Recognition of ferrous iron transport protein A by a nanobody

A proline in a proline-rich loop near the N terminus marked the binding site on ferrous iron transport protein A from a Chloroflexaceae bacterium. The site continued over neighbouring helices and strands. All structures and effects described here were predicted by a model and, though plausible, were never verified by experiment.

Target sequence: MSDTPQPAPSSPLIPLSLIACGQWVRVRDVTADAKSSHRLQDLGIVRGARLRMVQDDGRLLLVAVGDTRIGLARGLAQRVRVQIEEECAA

Starting nanobody: QVQLVETGGGLVQAGGSLRLSCATSGFISSAALRGWYRQAPGKERELVASINNNGRIYYADSVKGRFTISRDNAKNTISLEMNSLKPDDTAVYYCNIQDLRRASGNNWGQGTQVTVSS

Predicted structure:
Amino acid sequence: MSDTPQPAPSSPLIPLSLIACGQWVRVRDVTADAKSSHRLQDLGIVRGARLRMVQDDGRLLLVAVGDTRIGLARGLAQRVRVQIEEECAA
Amino acid sequence: QVQLVETGGGLVQAGGSLRLSCATSGFISSAALRGWYRQAPGKERELVASINNNGRIYYADSVKGRFTISRDNAKNTISLEMNSLKPDDTAVYYCNIQDLRRASGNNWGQGTQVTVSS
Repeated sequence: MSDTPQPAPSSPLIPLSLIACGQWVRVRDVTADAKSSHRLQDLGIVRGARLRMVQDDGRLLLVAVGDTRIGLARGLAQRVRVQIEEECAA
Repeated sequence: QVQLVETGGGLVQAGGSLRLSCATSGFISSAALRGWYRQAPGKERELVASINNNGRIYYADSVKGRFTISRDNAKNTISLEMNSLKPDDTAVYYCNIQDLRRASGNNWGQGTQVTVSS
């Protein structure tokens, strides 16, 4: 007899457009059309990318990708699916 | 710690309606995101709808115009009104609360089966 460990449920995938300011997130999926996907890819917003939500002024989300800050229209941002990550120490 | 209990699942004919309800208890962060997810056999769990504390709402393209998410803070419930149901909506539906400030700050319910027959 053995108990099969149940893994903890994974963190949910969240639309980037719903993330609060200051949050670190990891991109898990992008569900945009081909033109929008290419633009996001050129900006470094691809699976595995780490982003920080800098500012949400209602029309644009300002996100940090590495040292670069990028303004995304809310409609485009909602096509980017992310998971919450812990803030890096120091 | 948050506990979540889904109710309202069942068997319904295509074109029918169901209303799912998620009772929440325990402490809920002021930075919480509330959502409904679903998982069909052999598929990954997918986001259906979510609502943040500011009232901003997201719907998956496959459910827009047919599903409505709502919350009632006084009753500590999250609801999903499902209309014009299709066989492709067949899945186990889960509610989730994610504390947006912490990666480990999410909680899932046990799930409720929704089956839509043609």

Residues are numbered sequentially along each chain, without an antibody numbering scheme. Every replacement was made in the nanobody, and each trial was compared with the reference, the best design up to that point.

Trial 1. The starting design received p.Arg56Lys, p.Leu100Trp and p.Ala103Tyr. Arg56 had lain against the like-charged target Arg74, Leu100 and Ala103 had touched target Ile84, and the Ala103 backbone had hydrogen-bonded to target Ser11. Predicted binding went down, and the reference stood. No reliable pose emerged; two large rings may have crowded the surface around Ile84.

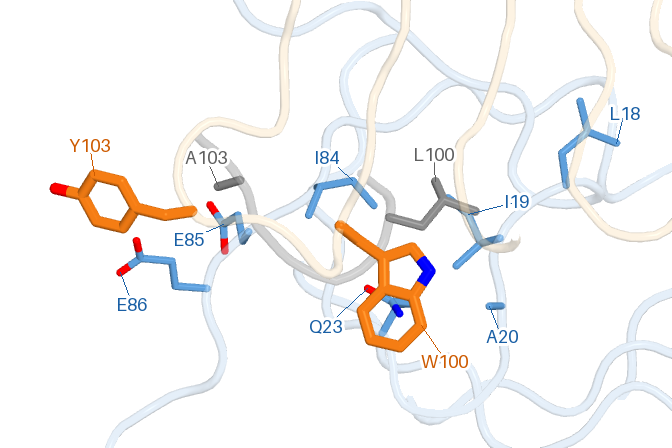
Replacements p.Leu100Trp and p.Ala103Tyr laid onto the reference pose near target Ala20, Gln23 and Ile84, with old side chains gray, new ones orange and target residues blue. In every panel, a dashed line is a polar contact in that particular model; the description keeps to bonds found in a majority of the models.

Trial 2. The replacement p.Arg101Tyr changed a CDR3 residue that had only grazed target Gln23. The model left the interface about as strong as before, and the reference was kept. The tyrosine rested on target Ala20 and Gln23, but this apparently peripheral contact added little.

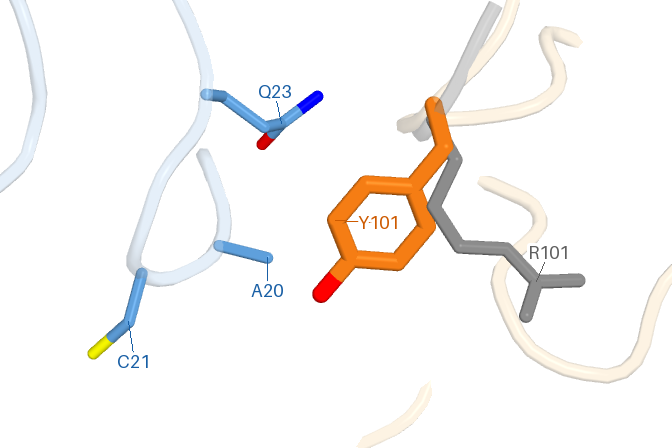
Replacement p.Arg101Tyr beside target Ala20, Cys21 and Gln23.

Trial 3. Here p.Arg56Lys and p.Leu100Trp, at the contacts with target Arg74 and Ile84, were joined by p.Tyr58His. Tyr58 had covered target Pro15, Gln78 and Arg81 and hydrogen-bonded to the last. Interaction was predicted to be disfavoured, and the variant was dropped. Its placement was uncertain. Histidine offers a smaller, more polar ring, but the two replacements shared with trial 1 could equally have been responsible.

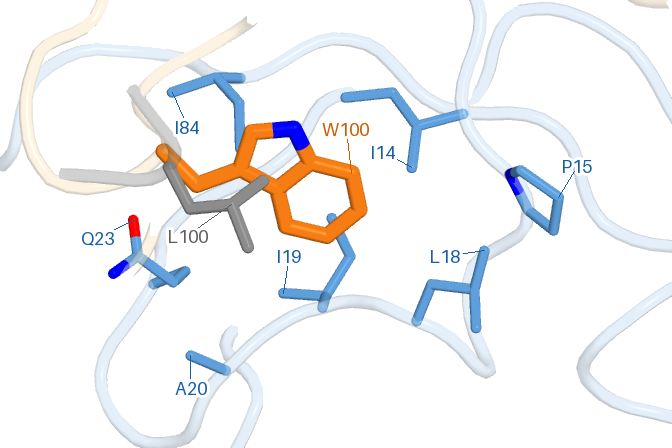
Replacement p.Leu100Trp laid onto the reference pose near target Leu18, Ala20, Gln23 and Ile84.

Trial 4. This trial combined p.Arg56Ser, p.Gln98Glu and p.Asn106Ser. Arg56 had met target Arg74, Gln98 had touched target Pro12 and Ile84, and Asn106 had touched Pro12 while hydrogen-bonding to target Ser11. Computed binding fell steeply, and the reference stayed. The model settled on no pose. Shortening two contact residues while putting a charge beside nonpolar ones may have removed too much support.

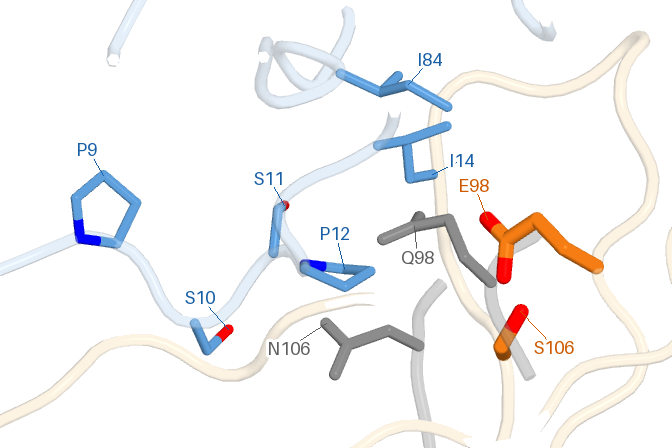
Replacements p.Gln98Glu and p.Asn106Ser near target Ser11, Pro12, Ile14 and Ile84.

Trial 5. The replacements were p.Asn52Asp, p.Tyr58Lys and p.Arg102Trp. Asn52 and Arg102 had merely brushed target Leu18 and Ile84, respectively, whereas Tyr58 had lain across target Pro15, Gln78 and Arg81. The modelled interface weakened greatly, and none was retained. Without a dependable pose the cause was open, although lysine would have traded a flat ring for a positive charge near Arg81.

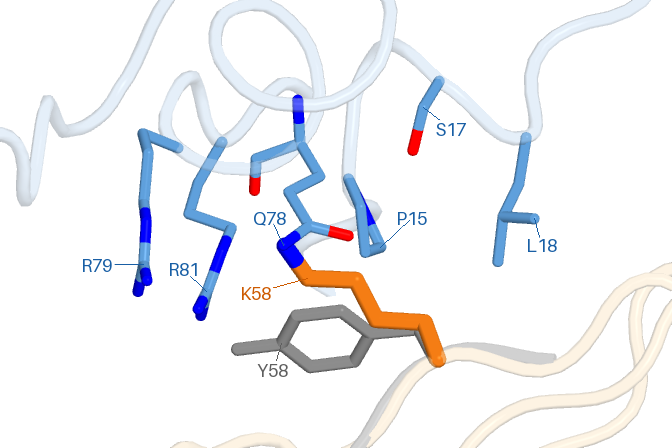
Replacement p.Tyr58Lys laid onto the reference pose near target Pro15, Gln78 and Arg81.

Trial 6. The single replacement p.Asn106Tyr altered the residue that had hydrogen-bonded to target Ser11 and touched Pro12. Interaction was predicted to be strongly favoured, and the variant became the reference. Tyr106 lay along target Ser10, Ser11 and Pro12 and hydrogen-bonded to the backbone of Pro9 and Ser11. A ring with a polar tip probably suited this loop, which offered both proline surface and exposed backbone, enough to offset the loss of the bond from binder Ala103 to Ser11.

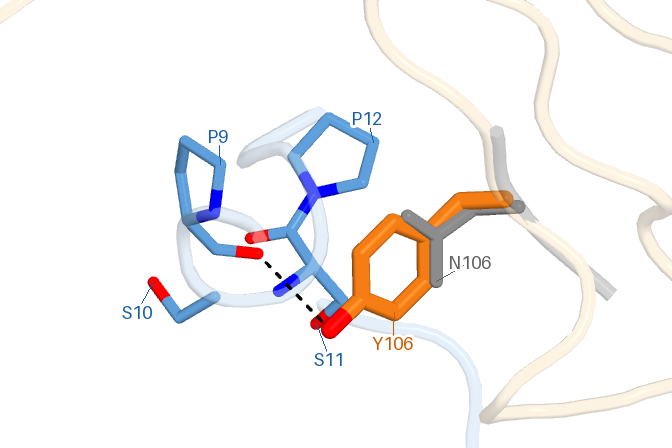
Replacement p.Asn106Tyr beside target Pro9, Ser10, Ser11 and Pro12.

Trial 7. Next came p.Ala32Pro and p.Gln98Arg. Ala32, in CDR1, had made no lasting target contact, while Gln98 had touched target Pro12 and Ile84. Predicted binding dropped sharply, so the Tyr106 design remained the reference. No trustworthy pose was available to explain the loss or divide it between the replacements.

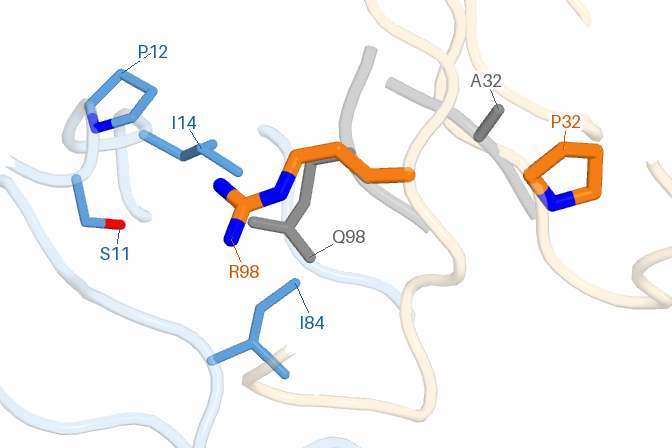
Replacements p.Gln98Arg and p.Ala32Pro, with target Ser11, Pro12, Ile14 and Ile84.

Trial 8. This trial made p.Ile28Thr, p.Gln98Arg and the reversion p.Tyr106Asn. Ile28 had no steady contact, Gln98 had met target Pro12 and Ile84, and Tyr106 had lined the target loop from Pro9 to Pro12. The model indicated a stronger interface, and all three passed into the new reference. Arg98 rested on target Ile14, Asn106 bonded to target Ser11, and Thr28 still made no steady contact. Binder Asn52 gained a hydrogen bond to the backbone of target Leu18, while binder Tyr37, Asn96 and Leu100 lost contacts with target Leu13, Pro12 and Ile84, respectively. The interface seemed to have resettled, with no one replacement identifiable as the cause.

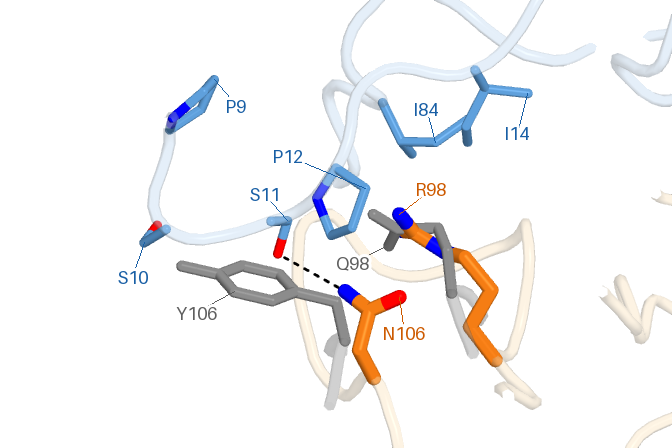
Replacements p.Tyr106Asn and p.Gln98Arg near target Ser11, Pro12, Ile14 and Ile84.

Trial 9. The replacements were p.Ser50Val, p.Arg56Gln and p.Ala103Gln. Ser50 had grazed target Leu18, Arg56 now formed a salt bridge with target Asp56 beside Arg74, and the Ala103 backbone had bonded to target Ser11 and Glu86. Interaction was computed to be strongly disfavoured, and the reference held. Val50 packed against Leu18, Gln56 against Arg74 and Gln103 against Glu86. However, the salt bridge, the bond to Glu86 and binder Asn52's bond to Leu18 all disappeared, and the added packing probably could not compensate.

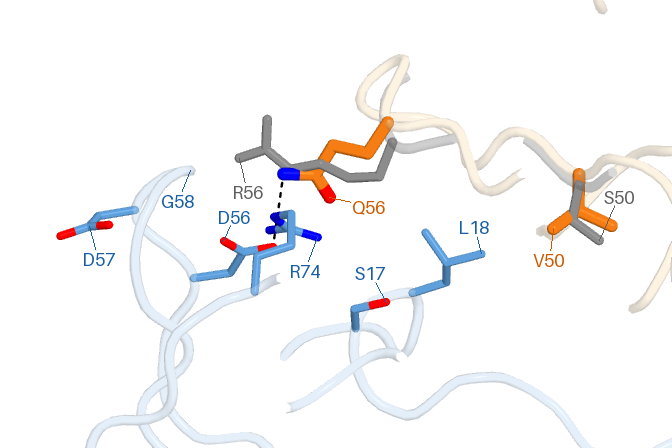
Replacements p.Arg56Gln and p.Ser50Val near target Leu18, Asp56 and Arg74.

Trial 10. The replacement p.Tyr58Asn removed a ring that had covered target Pro15, Leu18 and Gln78 and hydrogen-bonded to Arg81. Predicted binding declined steeply, and tyrosine was kept. The pose became uncertain. Asparagine can form hydrogen bonds, but was presumably too short and polar to cover this patch.

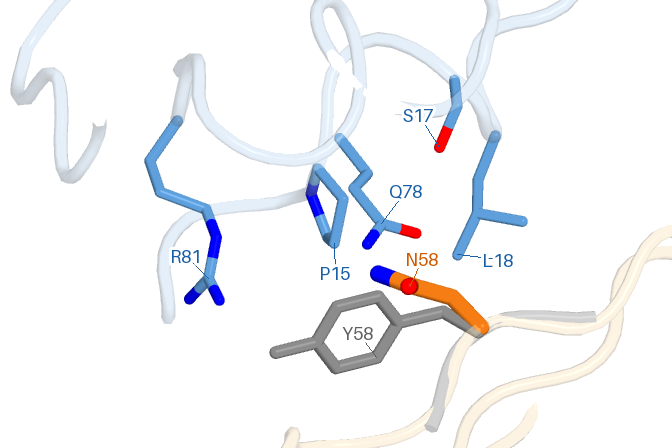
Replacement p.Tyr58Asn laid onto the reference pose near target Pro15, Leu18, Gln78 and Arg81.

Trial 11. This trial paired p.Asn52Val with p.Arg101Lys. Asn52 had bonded to the backbone of target Leu18, and Arg101 had skimmed target Gln23, Ile84 and Glu86. The modelled interface was much weaker, and both were discarded. Lys101 only brushed Gln23, and Val52 touched Leu18 without a side chain able to hydrogen-bond. Binder Leu33 also left Leu18, and binder Ala103 lost its bond to Glu86. The missing Asn52 bond was a plausible cause, though not an isolated one.

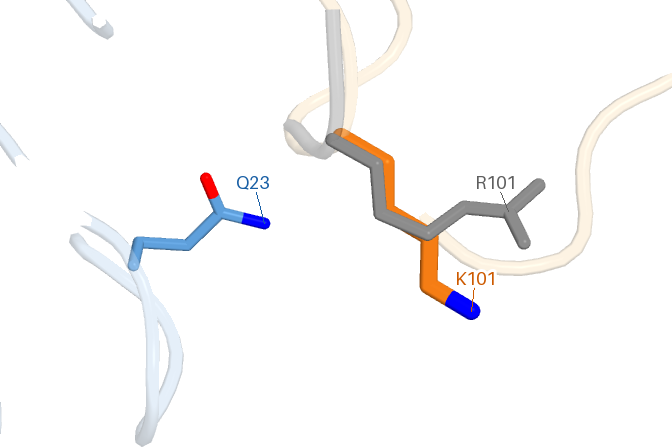
Replacement p.Arg101Lys beside target Gln23.

Trial 12. The replacement p.Arg98Asp reversed the charge of the residue lying on target Ile14. Interaction was predicted to be heavily disfavoured, and arginine stayed. No firm pose resulted. Arginine's long aliphatic stem can cover a nonpolar residue, whereas aspartate probably held its charge too close to that surface.

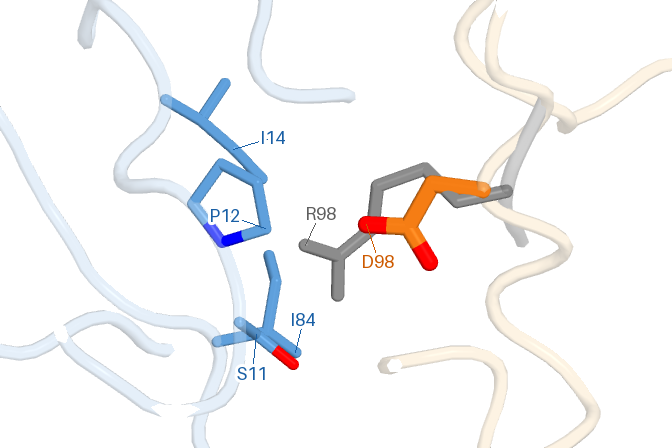
Replacement p.Arg98Asp laid onto the reference pose near target Pro12, Ile14 and Ile84.

Trial 13. Here p.Ala32Pro accompanied p.Tyr58Phe. Ala32 had lacked steady contacts, and Tyr58 had covered target Pro15, Leu18 and Gln78 while bonding to Arg81. Predicted binding rose, and this variant became the reference. Phe58 preserved the packing without the hydrogen bond, suggesting that the ring mattered more than the hydroxyl. Pro32 made no steady contact but may have stiffened CDR1, so the credit could not be assigned. Both replacements of trial 7 were now present, implying that their effect depended on the surrounding sequence.

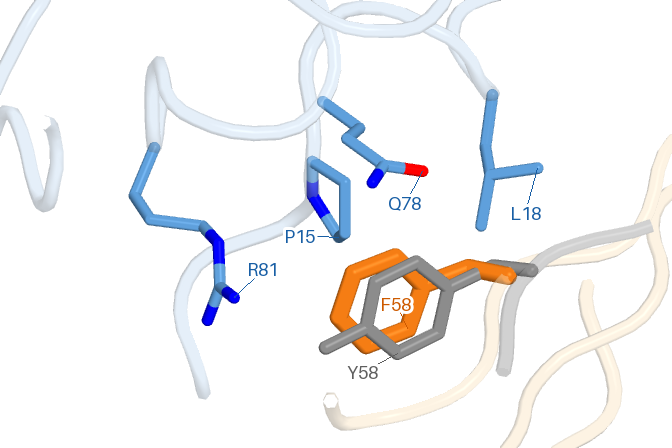
Replacement p.Tyr58Phe beside target Pro15, Leu18, Gln78 and Arg81.

Trial 14. The single replacement p.Asn52Ile changed a residue that had both touched target Leu18 and bonded to its backbone. The model showed a greatly weakened interface, and asparagine was retained. Ile52 scarcely reached Leu18, and binder Leu33 again lost contact with it. As with valine, a branched nonpolar side chain seemed a poor substitute for the amide, even beside a leucine.

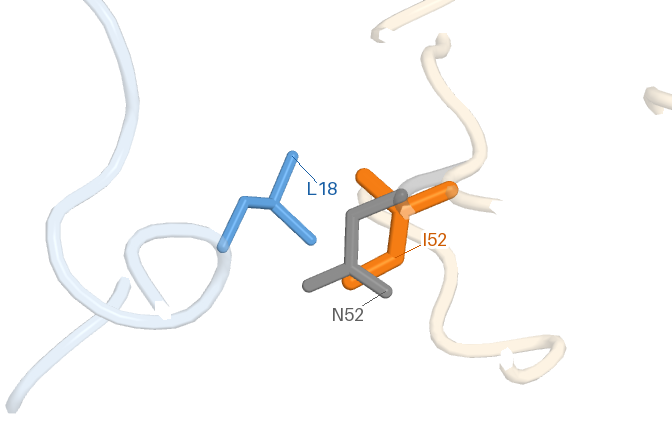
Replacement p.Asn52Ile beside target Leu18.

Trial 15. The replacements were p.Arg102Asn and p.Asn106Glu. Arg102 had grazed target Ile84 and Glu86, and Asn106 had bonded to target Ser11 and touched Pro12. Interaction was predicted to be disfavoured, leaving the reference unchanged. Glu106 kept the bond and packed against Ser11 and Pro12, Asn102 brushed Ile84, and binder Leu100 regained Ile84. These contacts did not explain the decline, although a more negative CDR3 near target Glu86 may have contributed.

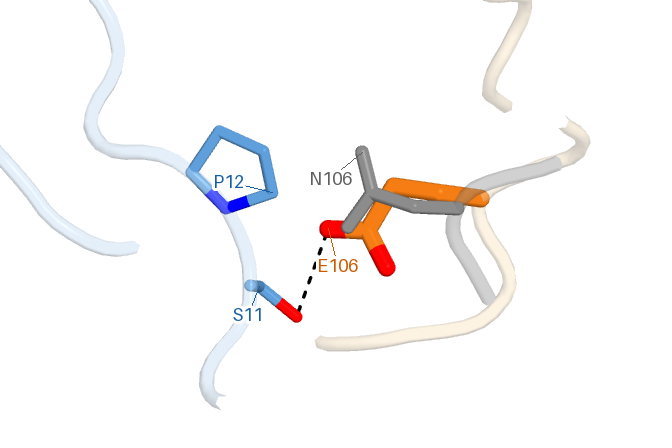
Replacement p.Asn106Glu beside target Ser11 and Pro12.

Trial 16. This trial combined p.Arg56Ile, p.Phe58Asn and p.Arg102Val. Arg56 had paired with target Asp56, Phe58 had covered target Pro15, Leu18 and Gln78, and Arg102 had skimmed target Ile84 and Glu86. Computed binding fell sharply, and the variant was set aside. It had no convincing pose. Losing the ring had been costly alone in trial 10, and removing the salt bridge probably added to that.

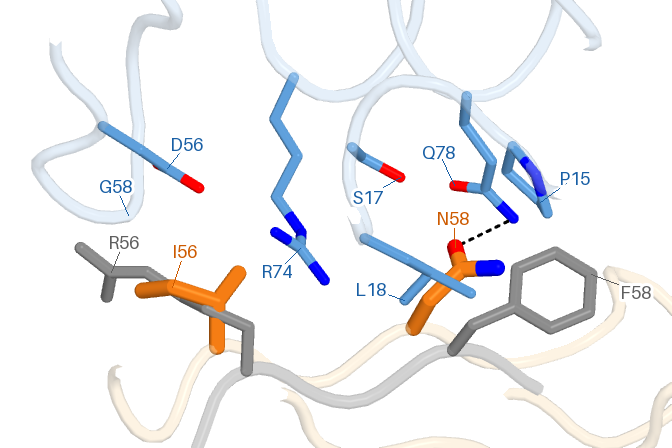
Replacements p.Arg56Ile and p.Phe58Asn near target Pro15, Leu18, Asp56, Arg74 and Gln78.

Trial 17. The replacement p.Ala103Tyr enlarged a residue that had lightly touched target Ser11, Ile84 and Glu86. The modelled interface weakened markedly, and alanine remained. Tyr103 packed against Glu86 and binder Arg98 gained a bond to the backbone of target Pro12, but binder Asn106 lost its bond to Ser11. The bulky ring may have shifted CDR3 against the target loop.

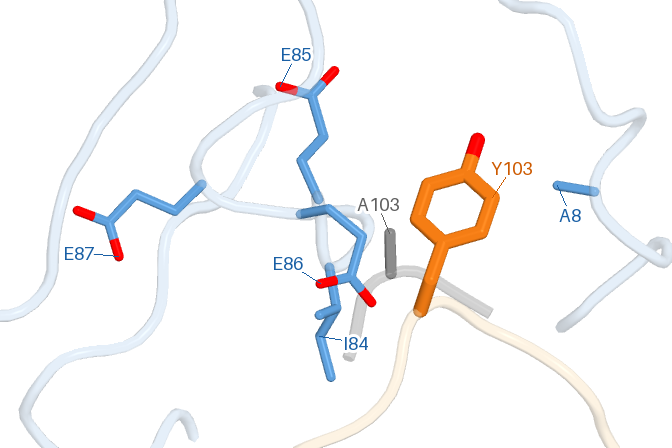
Replacement p.Ala103Tyr near target Ala8, Ile84 and Glu86.

The best design was that of trial 13, which differed from the start by p.Ile28Thr, p.Ala32Pro, p.Tyr58Phe and p.Gln98Arg. Its predicted binding was far better than that of the starting nanobody, and its interface was modelled with confidence.

Final nanobody: QVQLVETGGGLVQAGGSLRLSCATSGFTSSAPLRGWYRQAPGKERELVASINNNGRIFYADSVKGRFTISRDNAKNTISLEMNSLKPDDTAVYYCNIRDLRRASGNNWGQGTQVTVSS

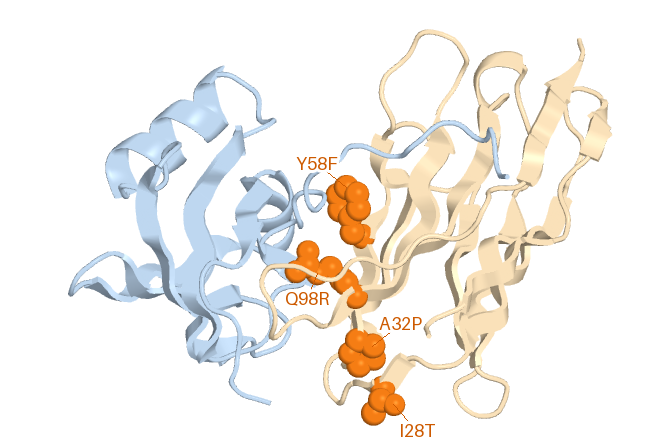
The whole final complex, with the target pale blue, the binder pale orange and side chains that differ from the start as orange spheres.

The predictions favoured a binder that covered the target's exposed prolines and aliphatic residues. Binder Tyr37 and Trp108 lay on target Pro12, Leu47 on Pro15, and Leu33 on Ile14 and Leu18, although these binder positions were never varied. Position 58 called for phenylalanine or tyrosine over target Pro15, Leu18 and Gln78. Position 98 suited a long side chain, finally an arginine against target Ile14.

Polar contacts completed the favoured interface. Binder Asn52 bonded to the backbone of target Leu18, and position 106 bonded to target Ser11 through asparagine or tyrosine, the latter giving a large predicted gain in the starting sequence. Binder Arg56 paired with target Asp56, and every variant lacking it fared worse, though it was never replaced alone. The untested binder Asp61 paired with target Arg79.

The predictions argued against branched nonpolar residues at binder position 52, small polar ones at 58, acids at 98 and bulk at 103. Extra packing at the margin did not make up for lost hydrogen bonds, and replacements had to be judged in the sequence that carried them.